# Designing a minibinder for thioredoxin

The target is thioredoxin from unclassified candidate division KSB1.

Target sequence: MAKQIEITDANFEEEVINSEIPVIIDFWAVWCGPCKMIAPIMEEFAEEYEGKIKIGKVDVDHNPNIAVKFGIRSIPTVLYFEANRRL

Starting binder: QNYREVQITPFLGRDEEDGRGSYTLSVKRRDRGDDDSDEIEVVAAAKFRGTVRSRREMRRAIRRNLKEIIDFLRDNPDADAEEFRRFLERLANQ

Modelled complex:
Amino acid sequence: MAKQIEITDANFEEEVINSEIPVIIDFWAVWCGPCKMIAPIMEEFAEEYEGKIKIGKVDVDHNPNIAVKFGIRSIPTVLYFEANRRL
Amino acid sequence: QNYREVQITPFLGRDEEDGRGSYTLSVKRRDRGDDDSDEIEVVAAAKFRGTVRSRREMRRAIRRNLKEIIDFLRDNPDADAEEFRRFLERLANQ
């Protein structure tokens, strides 16, 4: 069963920056009511896009540096990220 | 190294007079340069506005629009900001 990856300040480089496939990140917090509507959609996407798109989540209260890096100013926010690398 | 970022921010609301739910999706694209500069923010703002009778209808509407945007991005890795903006306009009008 495919699951969302918990993305943290500690694993961000490996899971997002170094990812060989696109990454979708759900930025959320426990106090965020509207985030509760987005979360089950992301869980469904994790199964649907298994192997094709990495689906993760970031708790912004416990991982403040990631949201700052991407300029996330409100939650929920869904980020689609794809590194465009030189060959 | 260049990056392609698309941020989708749902705004959920309610009509106070009849109690129906409403939503808007704000979509922004940013292309980042190699040197960590902030210089390219290409805003393709699309407002996917709707009213719904239930939380279930709201969830389905938001899921559908998210999936359309995600599939476009996956299927069109080389699409530039103008192509993305045209896609969002089509999606918002259909």

All structures and binding effects here are computer predictions, not measurements.

## Mutant 1

Problem: What happens when the starting binder gets Q to E at position 1, its tip, and L to D at position 66, in its first helix?

Solution: Computed binding goes down, so the start remains the current lead. D66 meets target F45 as leucine does, but a charge probably suits that nonpolar ring poorly. Position 1 only grazes the target either way, though its effect cannot be separated.

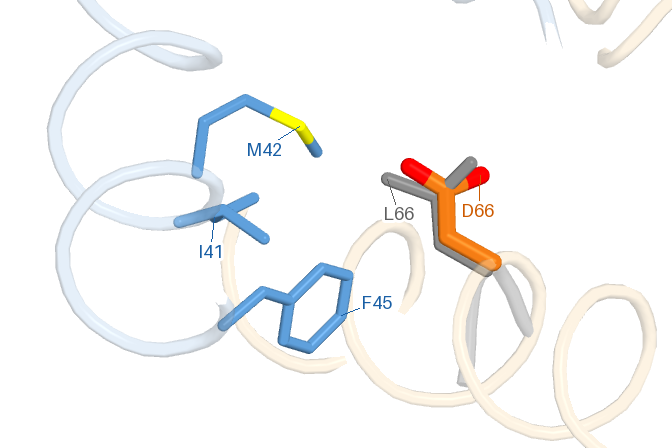
L to D at binder position 66 near target I41, M42 and F45, with the old side chain gray, the new orange and the target blue. These views use one predicted model apiece and draw its polar contacts as dashes; the discussion ignores those that don't recur across predictions.

## Mutant 2

Problem: How does the current lead respond to R to I at position 32, in the second strand, and K to H at position 67, in the first helix?

Solution: Computed binding holds steady, and neither is kept. I32 loses arginine's hydrogen bond to the target's K69 backbone. H67 gives up lysine's bond to target Y49 and trades a salt bridge with target E48 for a hydrogen bond. The lost bonds appear dispensable.

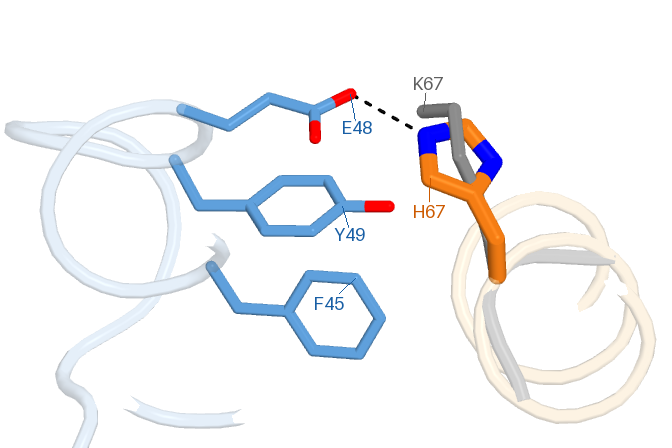
K to H at binder position 67 beside target F45, E48 and Y49.

## Mutant 3

Problem: What follows from E to R at position 5 and R to K at position 30, in neighboring strands?

Solution: The model finds binding about as likely, so the current lead stands. Position 5 rests on target F70 and F81 with either charge. K30 loses arginine's hydrogen bond to the target's F70 backbone, apparently at little cost.

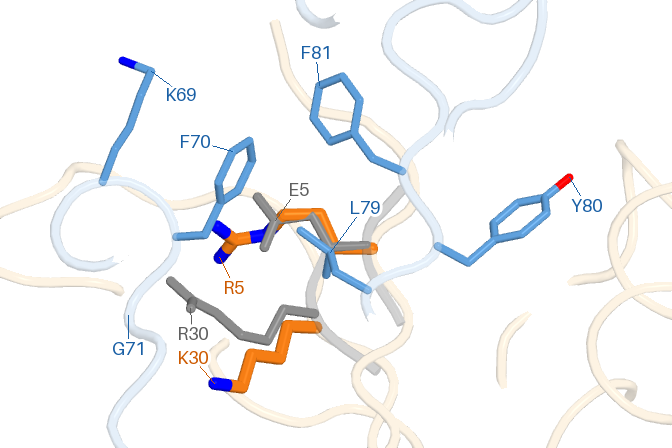
E to R at binder position 5 and R to K at position 30, near target F70, G71 and F81.

## Mutant 4

Problem: In the first strand, what do Q to E at position 7 and I to T at position 8 do?

Solution: This mutant is less likely to bind, by the model, and is dropped. E7 gives up glutamine's hold on target F70 and I72 and moves against T77 and L79. T8 still pairs with target V78, but binder R4 loses its backbone bond to target E82. Weakened strand pairing may be responsible.

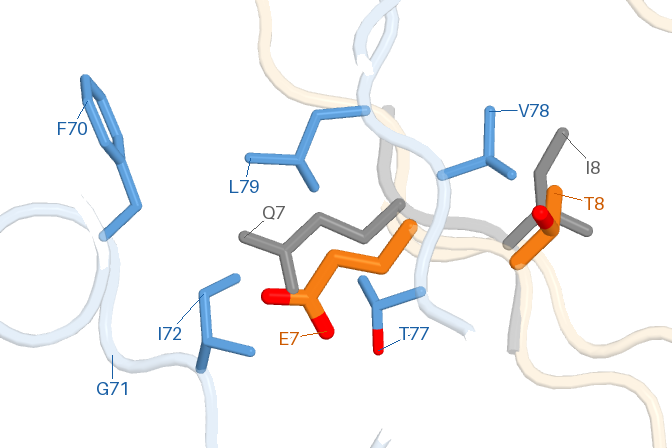
Q to E at binder position 7 and I to T at position 8, near target F70, T77, V78 and L79.

## Mutant 5

Problem: Consider T to E at position 9, in the first strand, with R to S at position 63 and I to R at position 70, in the first helix. What results?

Solution: Computed binding falls sharply, and the mutant is discarded. The model cannot place it reliably, so only the old contacts offer clues. T9 hydrogen-bonds to target T77, R63 forms salt bridges with target E44 and E48, and I70 nestles among target I24, F45 and Y49. A charge in that nonpolar patch is one plausible cause.

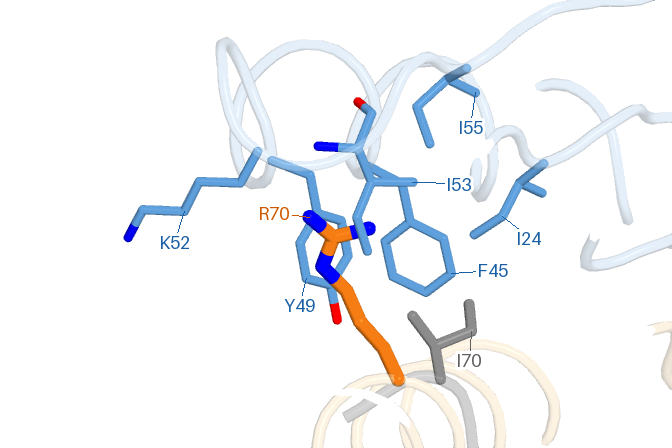
I to R at binder position 70, laid onto the earlier pose near target I24, F45 and Y49.

## Mutant 6

Problem: What comes of P to I at position 10, in the first strand, and R to Y at position 74, in the first helix?

Solution: Computed binding goes up, making this the current lead. Unlike proline, isoleucine has a backbone NH, and I10 gains a backbone hydrogen bond with target P76 while still touching I38. Y74 removes a positive charge beside target K52 and lies against P22, K52 and I53. Either change could explain the gain.

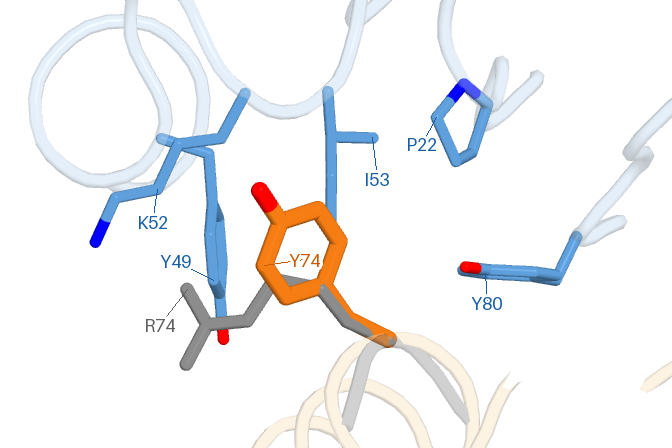
R to Y at binder position 74 beside target P22, K52 and I53.

## Mutant 7

Problem: Do Y to T at position 3, in the opening loop, and R to S at position 55, in the first helix, matter?

Solution: Computed binding is much the same, and neither is adopted. T3 keeps tyrosine's contact with target F81 and adds A83, while the short S55 nearly loses target M37. Neither site seems to need a large side chain.

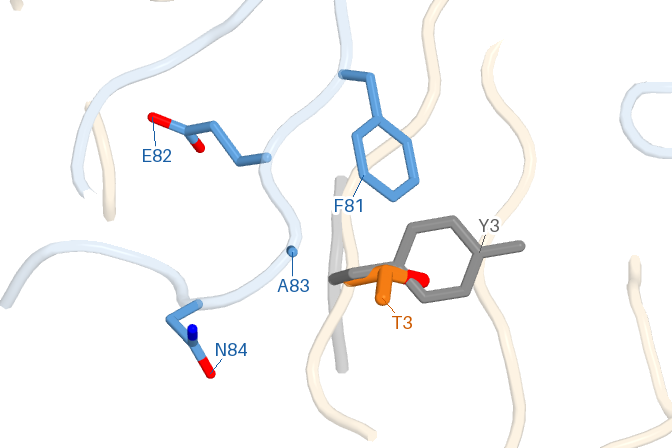
Y to T at binder position 3 near target F81 and A83.

## Mutant 8

Problem: What if Y to T at position 3 comes with V to E at position 42, in the third strand?

Solution: The current lead stays, as computed binding hardly moves. T3 again reaches target F81 and A83, and position 42 has no lasting contact with the target in either form.

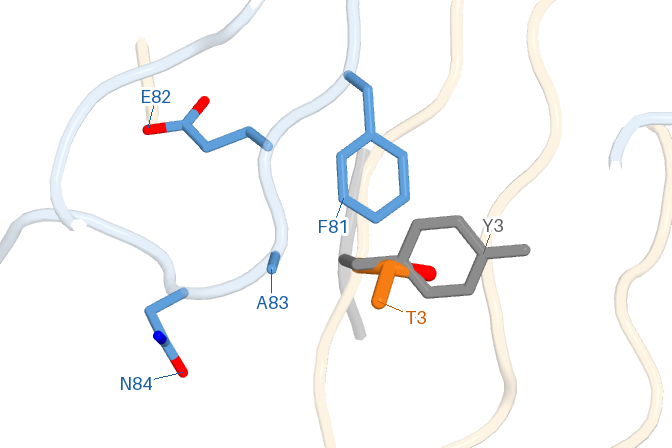
Y to T at binder position 3 alongside target F81 through N84.

## Mutant 9

Problem: What about Y to T at position 3 with two strand substitutions, Q to A at position 7 and R to L at position 29?

Solution: By the model, this mutant is more likely to bind, and it becomes the current lead. T3 sits as in earlier mutants, A7 loses the hydrogen bond to the target's F70 backbone, and position 29 stays off the interface. Binder N2 gains a backbone bond with target R85. T3 brings no gain in its other pairings, so the other substitutions may matter, but the contacts do not show how.

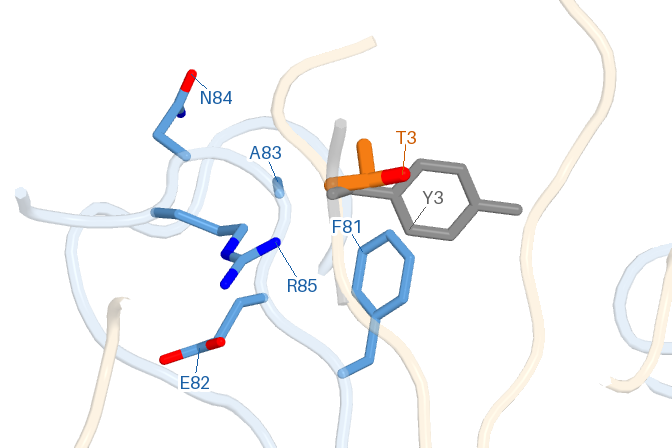
Y to T at binder position 3 near target F81, A83 and R85.

## Mutant 10

Problem: How does L to I at position 12, in the first strand, fare with R to S at position 55?

Solution: Computed binding stays level, so both are set aside. I12 keeps leucine's contact with target P34 but not M37, and S55 also withdraws from target M37. Close contact there appears optional for these positions.

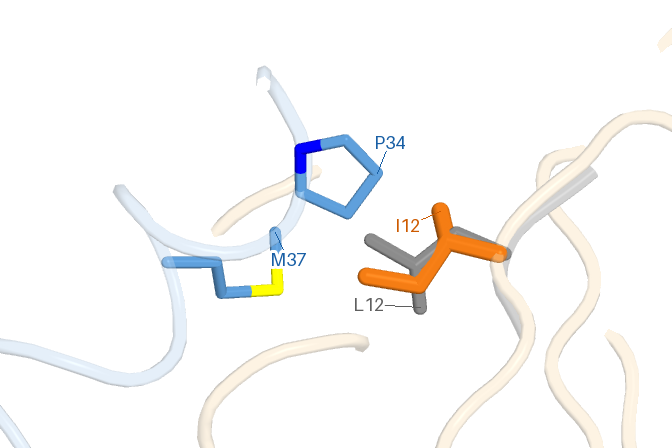
L to I at binder position 12 beside target P34 and M37.

## Mutant 11

Problem: And L to I at position 12 with E to A at position 57, in the first helix?

Solution: The model sees no real difference, and the current lead remains. I12 touches target P34 and M37 just as leucine does, while position 57 lies outside the interface.

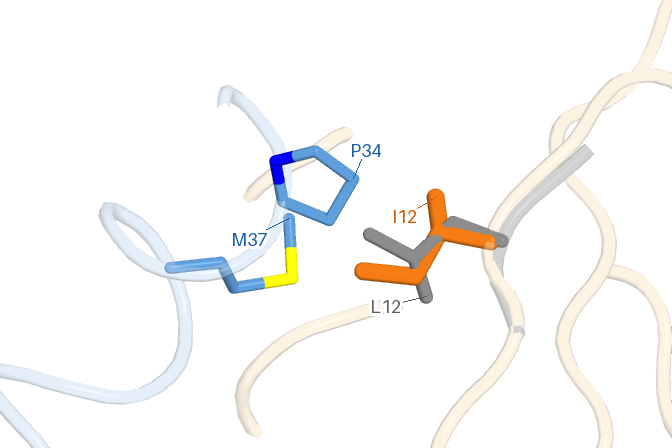
L to I at binder position 12, with target P34 and M37.

## Mutant 12

Problem: What is the effect of three strand substitutions: E to D at position 5, I to K at position 10 and R to F at position 30?

Solution: Binding becomes far less likely, by the model, and none is kept. K10 loses the backbone bond to target P76 and brings a charge against nonpolar I38. F30 loses the bond to the target's F70 backbone, while position 5 still only brushes the target. Mutant 3 tolerates losing that F70 bond, so K10 is a suspect, though untested alone.

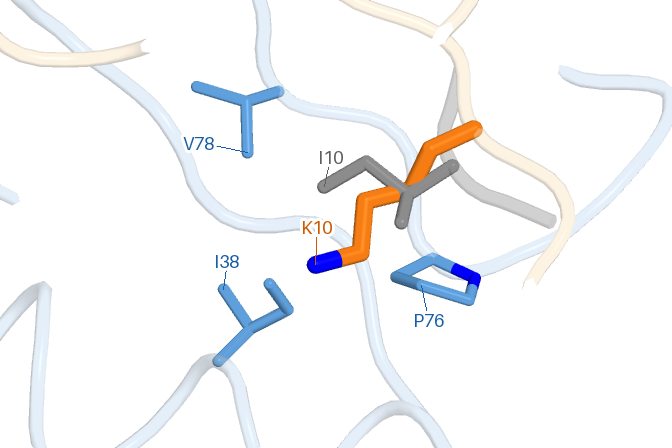
I to K at binder position 10 near target I38, P76 and V78.

## Mutant 13

Problem: What changes with R to T at position 4 and L to Q at position 12, in the first strand, plus D to T at position 78, in a loop?

Solution: Computed binding is essentially unchanged, leaving the current lead in place. T4 forfeits a salt bridge with target E82 but replaces likely repulsion from target R85 with hydrogen bonds. Q12 leaves target M37 and bonds to the P34 backbone, while position 78 stays peripheral. Gains and losses may cancel.

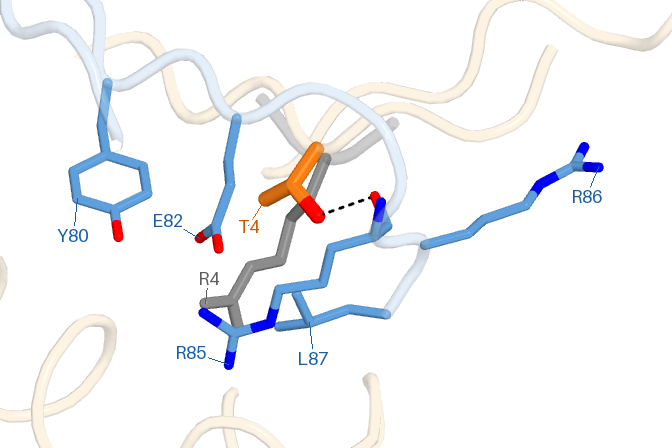
R to T at binder position 4 near target Y80, E82, R85 and L87.

## Mutant 14

Problem: Does L to I at position 12 act differently with T to S at position 51, in the third strand?

Solution: Computed binding is again flat, and the pair is not retained. Both are conservative changes: I12 preserves the contacts with target P34 and M37, and position 51 makes no regular contact.

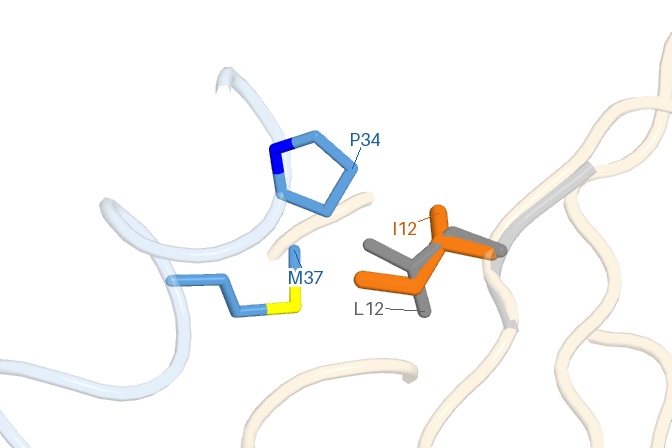
L to I at binder position 12 next to target P34 and M37.

## Mutant 15

Problem: What do L to F at position 66 and K to R at position 67, in the first helix, do with D to L at loop position 78?

Solution: This mutant is about as likely to bind, by the model, and is not carried forward. F66 reaches beyond target F45 to I38, M42 and V78, R67 keeps the salt bridge with target E48, and L78 meets target L87. Binder R59 and R63 lose salt bridges to target E44 and E48, respectively, perhaps offsetting the added nonpolar contact.

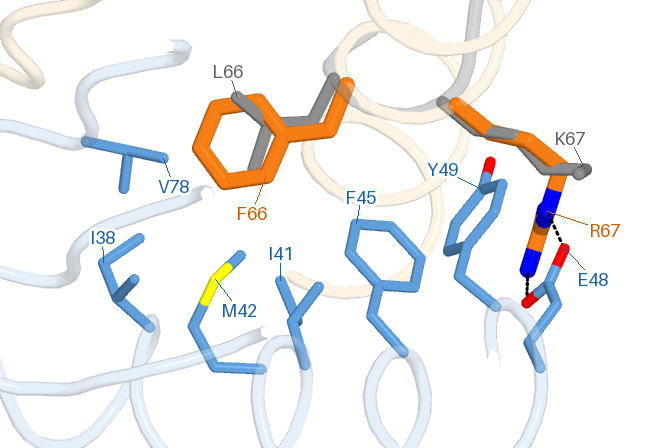
L to F at binder position 66 and K to R at position 67, near target I38, M42, F45, E48 and V78.

## Mutant 16

Problem: What follows from A to S at position 61, in the first helix, and E to A at position 82, in the second?

Solution: Neither is kept, since computed binding scarcely shifts. That fits positions that engage the target neither before nor after.

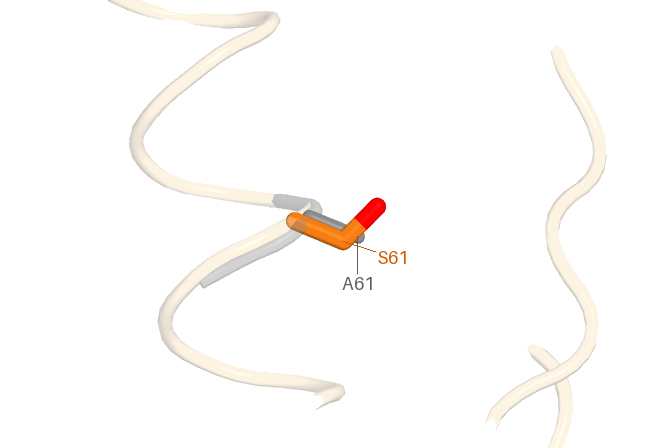
A to S at binder position 61, with no target residue close enough to draw.

## Mutant 17

Problem: How does R to S at position 55 fare with D to T at loop position 18 and R to E at position 90, in the second helix?

Solution: Computed binding remains comparable, and the current lead holds. S55 again loosens its contact with target M37, while positions 18 and 90 stay off the interface.

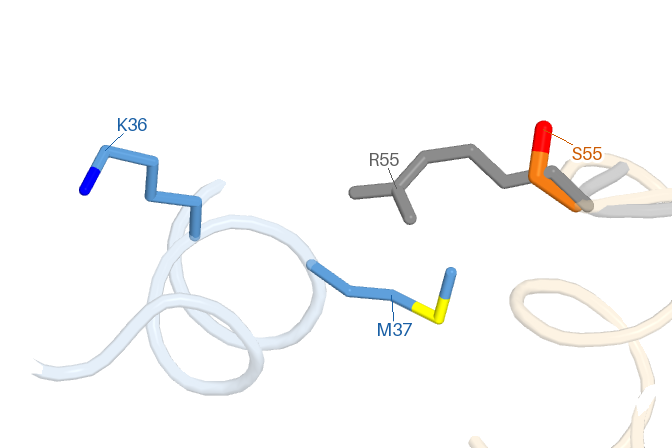
R to S at binder position 55 near target K36 and M37.

## What this target wants

The best design is mutant 9, which also carries both substitutions from mutant 6. By the model, it is far more likely to bind than the start, and its interface is confidently predicted.

Final binder: QNTREVAITIFLGRDEEDGRGSYTLSVKLRDRGDDDSDEIEVVAAAKFRGTVRSRREMRRAIRRNLKEIIDFLYDNPDADAEEFRRFLERLANQ

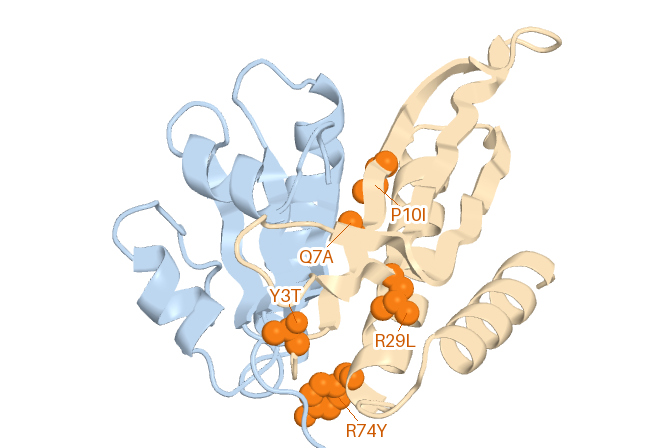
The final complex, with the target pale blue, the binder pale orange and side chains that differ from the start as orange spheres.

The predictions favor a strand whose positions 4, 6, 8 and 10 pair through the backbone with target E82, Y80, V78 and P76. Position 10 appears to suit a nonpolar side chain and a free backbone NH.

They also favor a helix with nonpolar residues at positions 62, 66 and 70, covering target I41, F45 and Y49. Positive side chains at binder positions 59, 63 and 67 complement target E44 and E48, though not every salt bridge is needed. An uncharged aromatic at position 74 seems to suit target K52 and I53. Binder positions 3, 12 and 55 tolerate the replacements tried.

The predictions argue against introducing charges at binder positions 10, 66 and 70 or disturbing the strand at positions 7 to 9 with glutamate. These cautions are inferences, since every mutant combines substitutions.